# Shaping a minibinder against a cyclic-AMP phosphodiesterase

The target is a cyclic-AMP phosphodiesterase from Halorhodospira.

Target sequence: MELRALGTSGGIGQGLRTTALLVDGWLLVDAGSGVGDLTAAELGGIRDVLLTHAHLDHIAYLGLMADARIGDDSPPIRVHAPAPTLDALRAHLFNGVLWPDFTAIPTREEPVLTLHPLAPDQAVPIGALHVTPLPAQHAVPAVGYRIEDGHACFVFTGDTGPCPTFWQRLLEAEPPDALIIECAFPDALRSLALQVGHFTPGLLIDQLRQLPSGVQVWVSHLKPSAAARIEQELREQAAAARVAIELLGSGDQLRL

Starting binder sequence: MTEFEREYEEVRERLEEYAEEGMSNRELMDIFLDFVDENPEEADELFKSWSLEEAIDLLSLLMN

Backbone model:
């Protein structure tokens, strides 16, 4: 299993890309601005999209991906997410106002996109992979994902603050090879982070102590205005707690 | 109103003026974090008292 981090930023700025992970060249996890760095051939290779939630930085390029497929006889792109996230796409993106309804274009029988609701905690086959939505604590309905191919497994949290149910599900299952987890705010803003459903370094490192050995931890989604401070706090506290972490950058490739 | 709450209001007004003058979010964040670092427990207690709307109001100034 190969992961390409197309975007890992918690916000925008010169050279920054918002959340998008490409799995094995065909499964996209979130459709942030990092999608814009793909070639036409790579874009044409995407068959399935998983969405963690409907915040704009995670869906920003979904409509443009659909537009790039118009006039092509390719099969539809299958978009998978919990029902509230798909409802938000119908109401606020694919509504004929913000963007054309690509679930009905060129026809409802053969659209560019199809929407596929995921049930909580239910593993589903998507191509050669098995995907399980995981709980998240965020300001809007949100999930993480467990993704496995029978040899390798990774977990992506999406956007979340501390979520005891997520950790219960994670620890009840076989350990993943990698965990990709967010850290959006510095420790000084801990109470604000909790209110909006994000991690700070202290909150994150404290929860990572629960992980069994052998799980590679990649930290993503740093807010740009505080990124240097968040990175400093993560490195200092991870070292003090003897917890191994890496920062996930746009363009990084993980082979699992 | 506590002395810390008055200080926060003064810092907030100054940050808004700096933002109008074109200061970057990174620079605004640095100034705000310096203020919080001088009184971290009082700042945390103030933030705990806030509604979601109050939290988003501050964060919209410091983040983009």
């Amino acid at each position: 299993m190969e992961l390409r981090a197309l975007g890992t930023s918690g916000g925008i700025g010169q050279g920054l890309r918002t959340t998008a992970l490409l799995v094995d060249g065909w499964l996209l996890v979130d459709a942030g601005s990092g999608v814009g760095d793909l070639t036409a051939a790579e874009l044409g290779g995407i068959r399935d999209v998983l969405l963690t939630h409907a915040h704009l930085d995670h869906i920003a390029y979904l409509g443009l991906m659909a537009d790039a497929r118009i006039g092509d006889d390719s099969p539809p792109i299958r978009v998978h997410a919990p029902a509230p996230t798909l409802d938000a796409l119908r109401a606020h993106l694919f509504n004929g106002v913000l963007w054309p309804d690509f679930t009905a274009i060129p026809t409802r029988e053969e659209p560019v996109l199809t929407l596929h609701p995921l049930a909580p905690d239910q593993a589903v086959p998507i191509g050669a992979l098995h995907v399980t939505p995981l709980p998240a604590q965020h300001a809007v309905p949100a999930v993480g994902y467990r993704i496995e191919d029978g040899h390798a497994c990774f977990v992506f949290t999406g956007d979340t603050g501390p979520c005891p149910t997520f950790w219960q599900r994670l620890l009840e299952a076989e350990p993943p090879d990698a965990l990709i987890i967010e850290c959006a705010f510095p420790d000084a803003l801990r109470s604000l982070a909790l209110q909006v459903g994000h991690f700070t370094p202290g909150l994150l490192i404290d929860q990572l102590r629960q992980l069994p050995s052998g799980v590679q931890v990649w930290v993503s989604h740093l807010k740009p205005s505080a990124a240097a401070r968040i990175e400093q706090e993560l490195r200092e506290q991870a070292a003090a707690a003897r917890v191994a972490i890496e920062l996930l950058g746009s363009g990084d490739q993980l082979r699992l | 109103m506590t002395e810390f709450e008055r200080e926060y209001e003064e810092v907030r007004e100054r940050l808004e003026e700096y933002a109008e003058e074109g200061m970057s979010n990174r620079e605004l964040m640095d100034i705000f974090l310096d203020f919080v670092d001088e009184n971290p427990e009082e700042a945390d207690e103030l933030f705990k008292s806030w509604s979601l709307e109050e939290a988003i109001d501050l964060l919209s100034l410091l983040m983009n």

Every structure and binding effect here is a computed estimate, not a measurement.

## Helix 2 and the target loop at Leu189

The first trial changes the binder's Phe32 to Arg, and the predicted outcome is a large loss of binding relative to the starting design. Phe32, on helix 2, rests against the target's Leu189. With arginine there, the model cannot place the binder with confidence. A charged side chain is probably a poor partner for this nonpolar spot, and Phe32 stays.

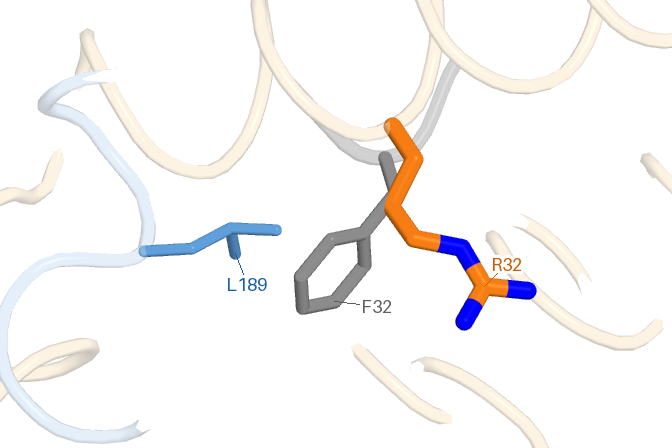
Phe32 to Arg beside the target's Leu189, with the old side chain in gray, the new one in orange and the target in blue. Only one of the repeated predictions is pictured each time, with dashes for its possible hydrogen bonds; some don't hold up in repeat predictions, and the text doesn't count them.

Val36 to Phe, one turn along the helix, is expected to lower affinity sharply. Valine only grazes the target's Ala188, and the variant has no reliable bound arrangement. The likely lesson is that a light contact need not leave room for an aromatic ring.

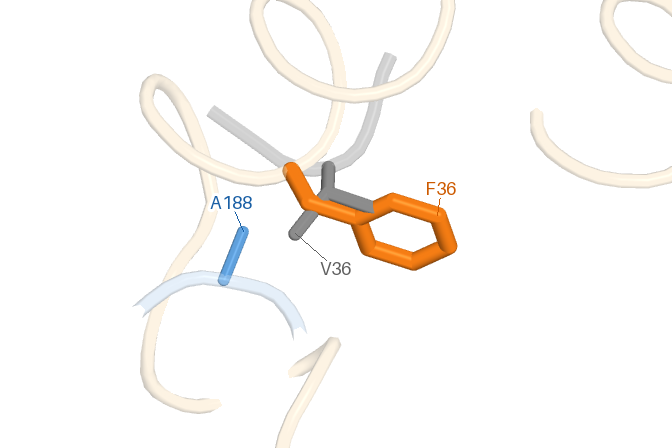
Val36 to Phe, shown with the target's Ala188.

## Around the target's Gln195 and Ser225

With the binder's Ser51 changed to Asn, predicted engagement of the target stays about the same. Both polar side chains only brush the target's Gln195 from this loop position, so the amide appears to add nothing. Serine is retained.

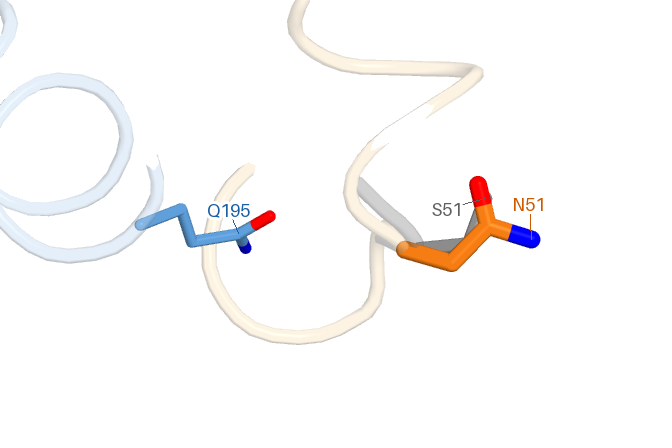
Ser51 to Asn near the target's Gln195.

If Arg26 on helix 2 is changed to Leu, the binder is predicted to bind about equally well. Leucine settles against the target's Ser225, which arginine hardly reaches, but a small polar serine presumably offers little hydrophobic reward. The starting design remains the best design so far.

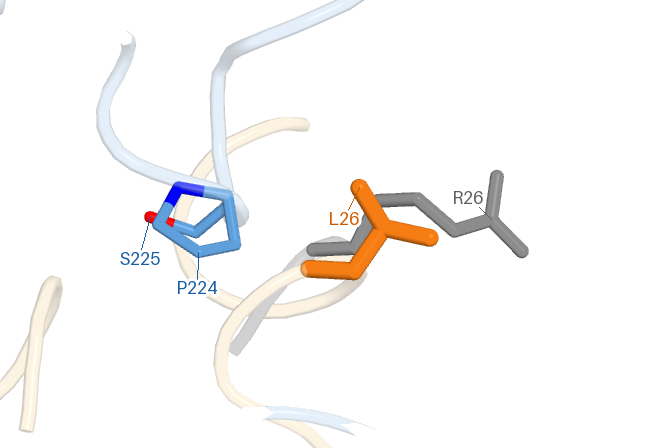
Arg26 to Leu, with the target's Pro224 and Ser225.

Per the model, Ala55 to Thr on the binder's helix 4 probably enhances recognition of the target. Alanine makes only glancing contact with the target's Leu192 and Gln195, whereas threonine fits against both and hydrogen bonds to Gln195. Its methyl and hydroxyl groups seem well matched to this mixed nonpolar and polar surface, enough to outweigh the binder's Leu59 losing its packing against Leu192. Thr55 is carried forward.

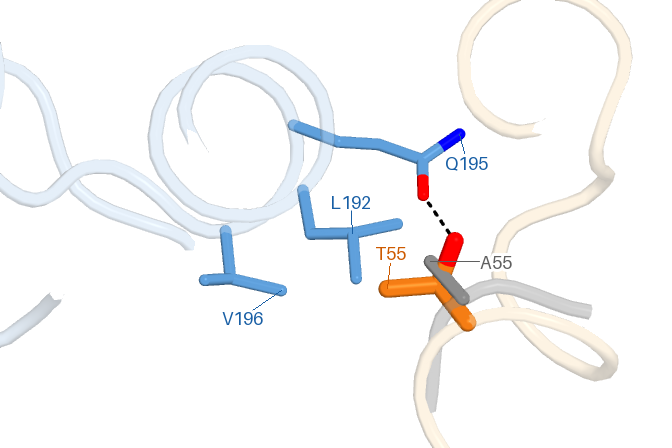
Ala55 to Thr, with the target's Leu192, Gln195 and Val196.

For Leu62 to Met, further along helix 4, the predicted outcome is a large loss against the best design so far. Both residues make a backbone hydrogen bond to the target's Ser225, so the contacts do not explain the drop. Leucine stays.

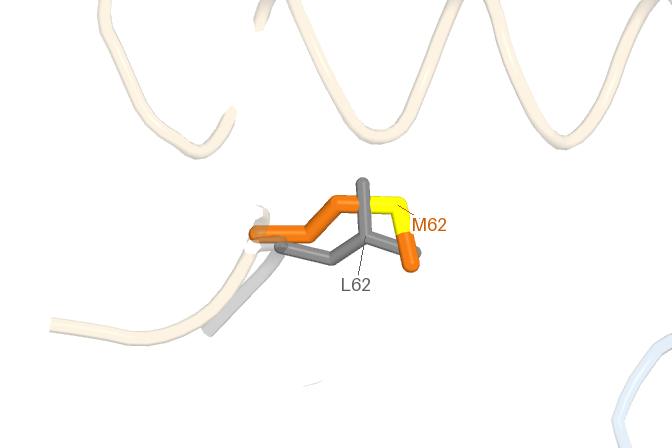
Leu62 to Met, with no target residue near enough to be drawn.

Arg26 to Glu in the binder is expected to leave affinity essentially intact. Glutamate makes closer contact with the target's Ser225 than arginine does. Since reversing the charge has so little effect, electrostatics probably matter little here. The mutation is not kept.

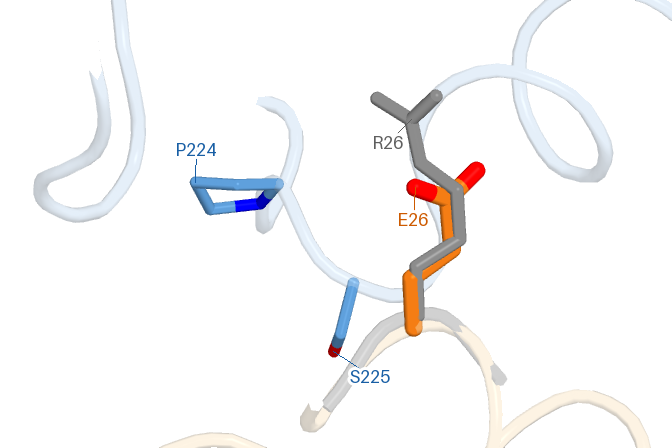
Arg26 to Glu near the target's Pro224 and Ser225.

## Helix 3, and position 26 on helix 2

Modelled engagement of the target wanes steeply when the binder's Phe47 is changed to Ile. In the best design so far, this helix 3 ring lies against the target's Leu189 and Leu192. Isoleucine yields no dependable complex. It is hydrophobic too, but smaller and branched near the backbone, so it may be unable to span the two leucines.

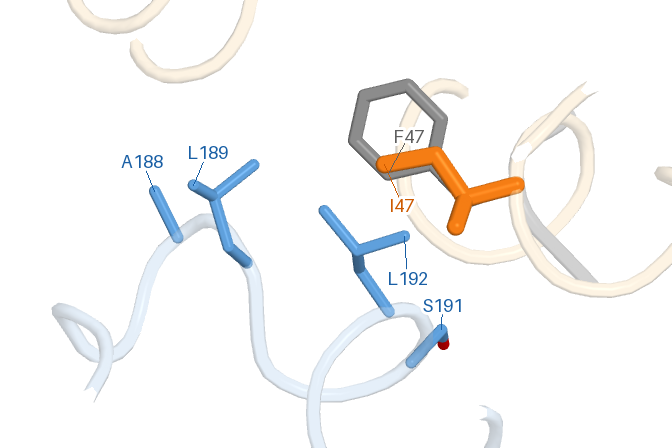
Phe47 to Ile, with the target's Ala188, Leu189, Ser191 and Leu192.

If the neighboring Lys48 is changed to His, the binder is predicted to bind worse. Either side chain only skims the target's Ser191, which leaves the cause unclear. Lysine is retained.

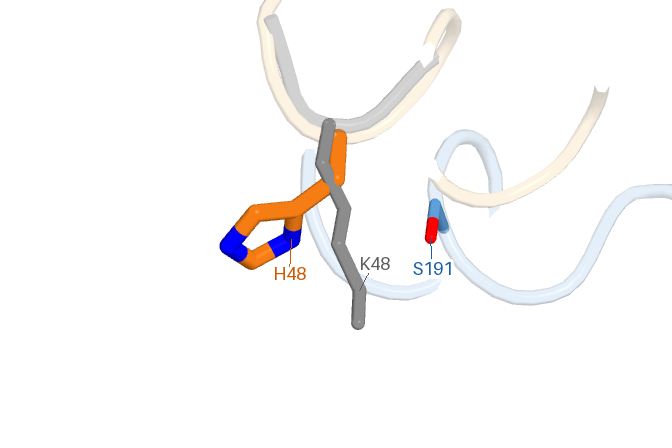
Lys48 to His beside the target's Ser191.

Back on helix 2, the model suggests that Arg26 to Gln leaves recognition of the target about where it is. Like leucine and glutamate, glutamine turns a faint touch on the target's Ser225 into fuller packing, with no evident benefit. Arg26 stays.

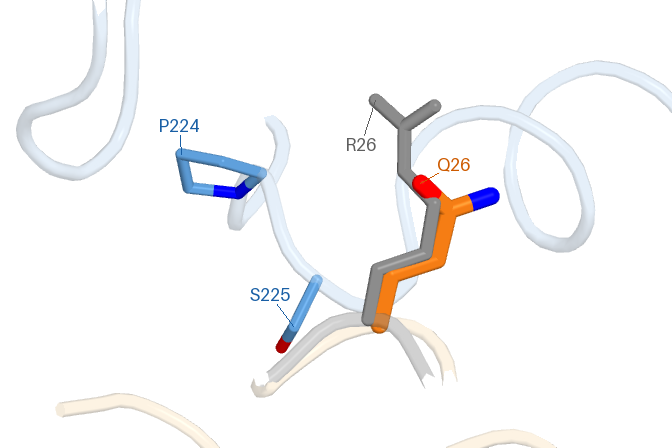
Arg26 to Gln, shown with the target's Pro224 and Ser225.

The computed outcome for the binder's Phe47 to Leu is a large loss compared with the best design so far. Where phenylalanine bridges the target's Leu189 and Leu192, leucine leaves the binder's placement uncertain. Leucine branches further from the backbone than isoleucine, so the shared problem is more likely the loss of the broad, flat ring.

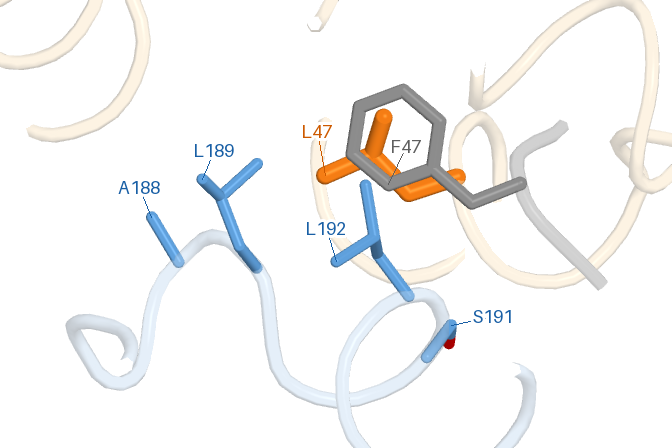
Phe47 to Leu, with the target's Ala188, Leu189, Ser191 and Leu192.

Asp44 to Leu, also on helix 3, is expected to lower affinity greatly. Aspartate hydrogen bonds to the target's Ser191, which a leucine side chain cannot do, and no convincing complex emerges for the variant. That polar link may help hold the helix in position. Asp44 and Phe47 both remain.

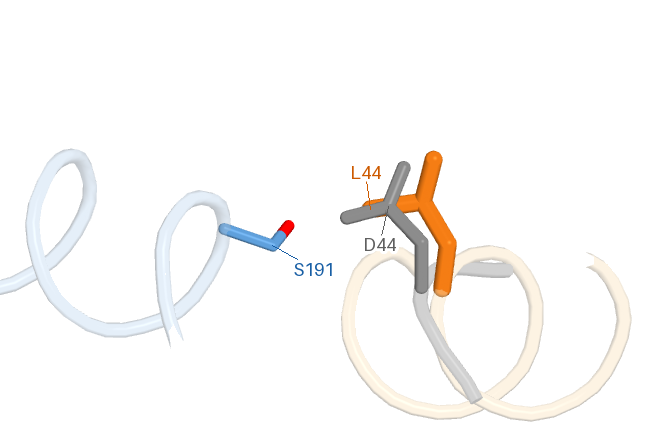
Asp44 to Leu next to the target's Ser191.

## The binder's loops

Predicted engagement weakens with Met63 to Tyr, in the loop at the binder's C terminus. Both residues lie against the target's Phe185 and Lys223, so no lost contact accounts for the result. Flexible methionine may simply adapt to this surface better than a rigid ring, and it is kept.

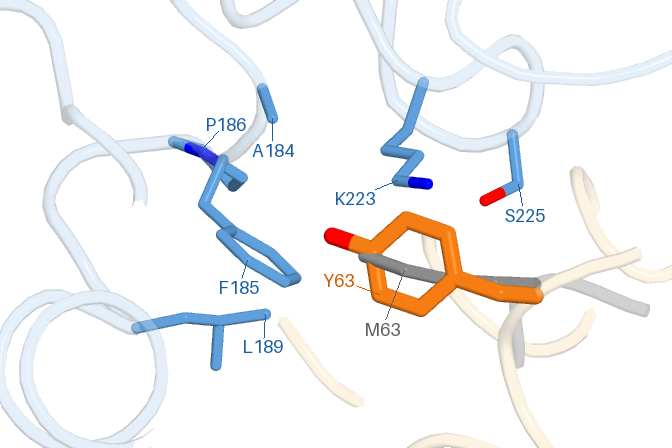
Met63 to Tyr among target residues including Phe185, Pro186, Leu189 and Lys223.

If Trp50, in the loop between helices 3 and 4, is changed to Phe, the binder is predicted to bind better. Each ring sits against the target's Leu192, and the backbone hydrogen bond to the target's Gln195 persists. The smaller ring might fit more comfortably, though the unchanged contacts cannot confirm this. Phe50 joins Thr55 in the best design so far.

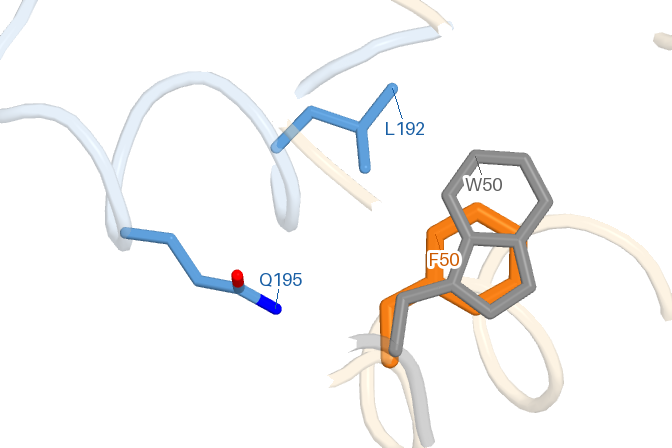
Trp50 to Phe, with the target's Leu192 and Gln195.

## The edges near the target's Ser191 and Ser225

According to the model, Lys48 to Arg on the binder's helix 3 probably leaves recognition intact. Lysine now lightly touches the target's Ser191 and Gln195, while arginine brings its positive charge near the target's Arg190, with no apparent net penalty. Given the histidine result, this position may prefer a long, flexible, positive side chain. Lys48 stays.

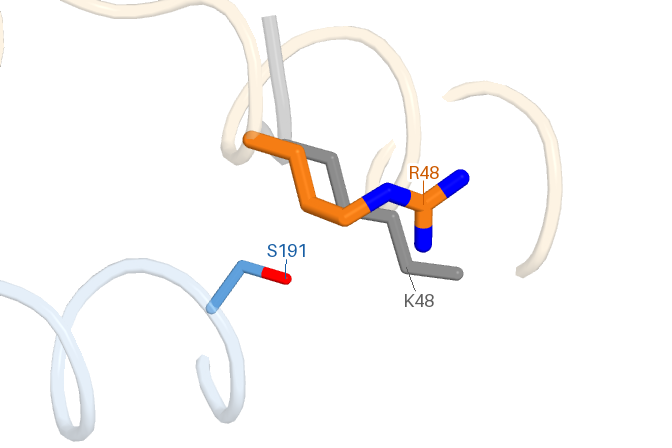
Lys48 to Arg near the target's Ser191.

For Asn25 to Lys on the binder's helix 2, the predicted outcome is a gain over the best design so far. Both residues scarcely reach the target's Ser225, so the contacts offer no explanation. One possibility is that lysine, which generally favors helices more than asparagine does, steadies the binder itself. Lys25 is carried forward.

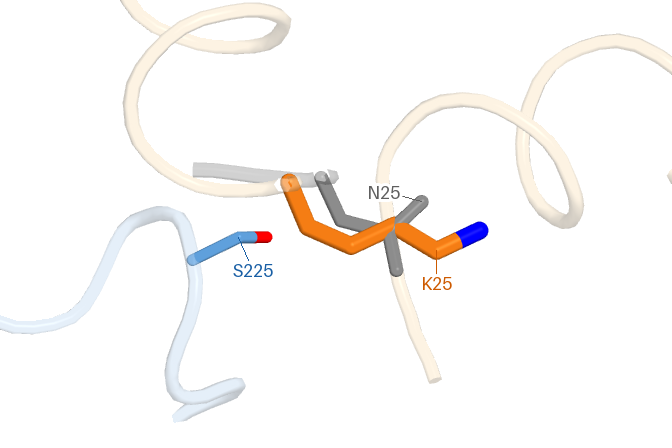
Asn25 to Lys beside the target's Ser225.

Arg26 to Glu, tried again with Lys25 and Phe50 now in the binder, is expected to leave affinity roughly unchanged. In this setting, both arginine and glutamate make only marginal contact with the target's Ser225, which fits a position that contributes little. Arginine is retained.

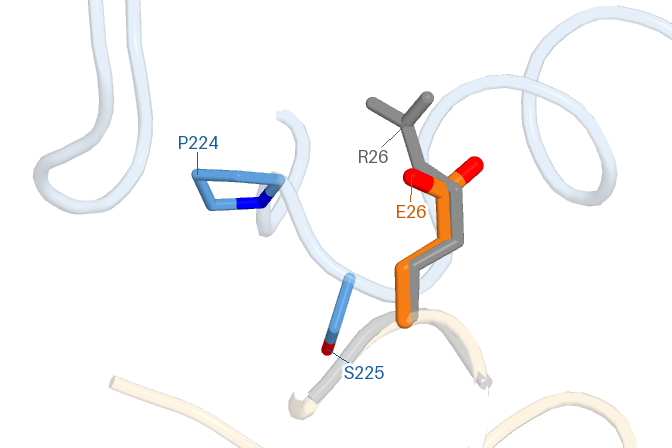
Arg26 to Glu, with the target's Pro224 and Ser225.

## The whole interface

The best design overall combines Ala55 to Thr, Trp50 to Phe and Asn25 to Lys. It is predicted to bind far better than the starting design, and its interface is modelled with confidence.

Final binder sequence: MTEFEREYEEVRERLEEYAEEGMSKRELMDIFLDFVDENPEEADELFKSFSLEETIDLLSLLMN

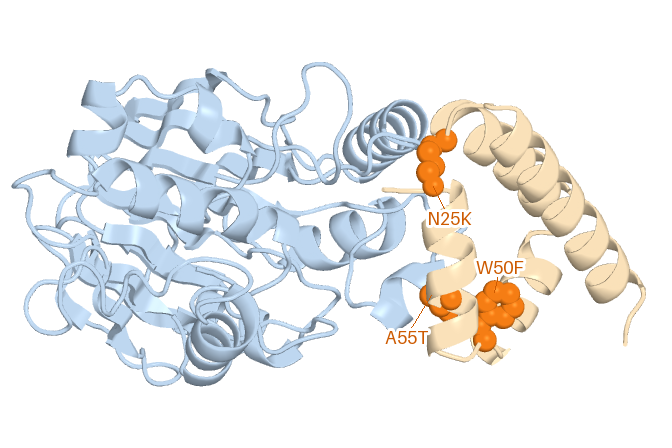
The final complex, with the target in pale blue, the binder in pale orange and the side chains that differ from the start as orange spheres.

The predictions favor a closely fitted hydrophobic center over the target's Leu189 and Leu192. The binder supplies it with phenylalanines at 32, 47 and 50, beside a compact Val36 that packs against the target's Ala188 in the final complex. They also favor polar partners along the adjoining target helix: the binder's Asp44 for Ser191, and its Thr55 for Gln195.

Near the binder's C terminus, the model prefers leucine to methionine at 62, and methionine to tyrosine at 63. At the edges, it favors lysine at 25 and lysine or arginine over histidine at 48, while positions 26 and 51 tolerate every substitution tried without gaining from any.

Other modelled contacts go untested by mutation. The binder's Met29 and Leu33 also cover the target's Leu189, and its Leu59 meets the target's Phe185 and Val196. Its Asp37 forms a salt bridge with the target's Arg229, and its Asn64 hydrogen bonds to the backbone of the target's Ile12.

Around the center, the predictions argue most strongly against a charged arginine at binder position 32, a bulky ring at 36, an aliphatic replacement for the ring at 47, and a nonpolar residue in place of the hydrogen-bonding Asp44.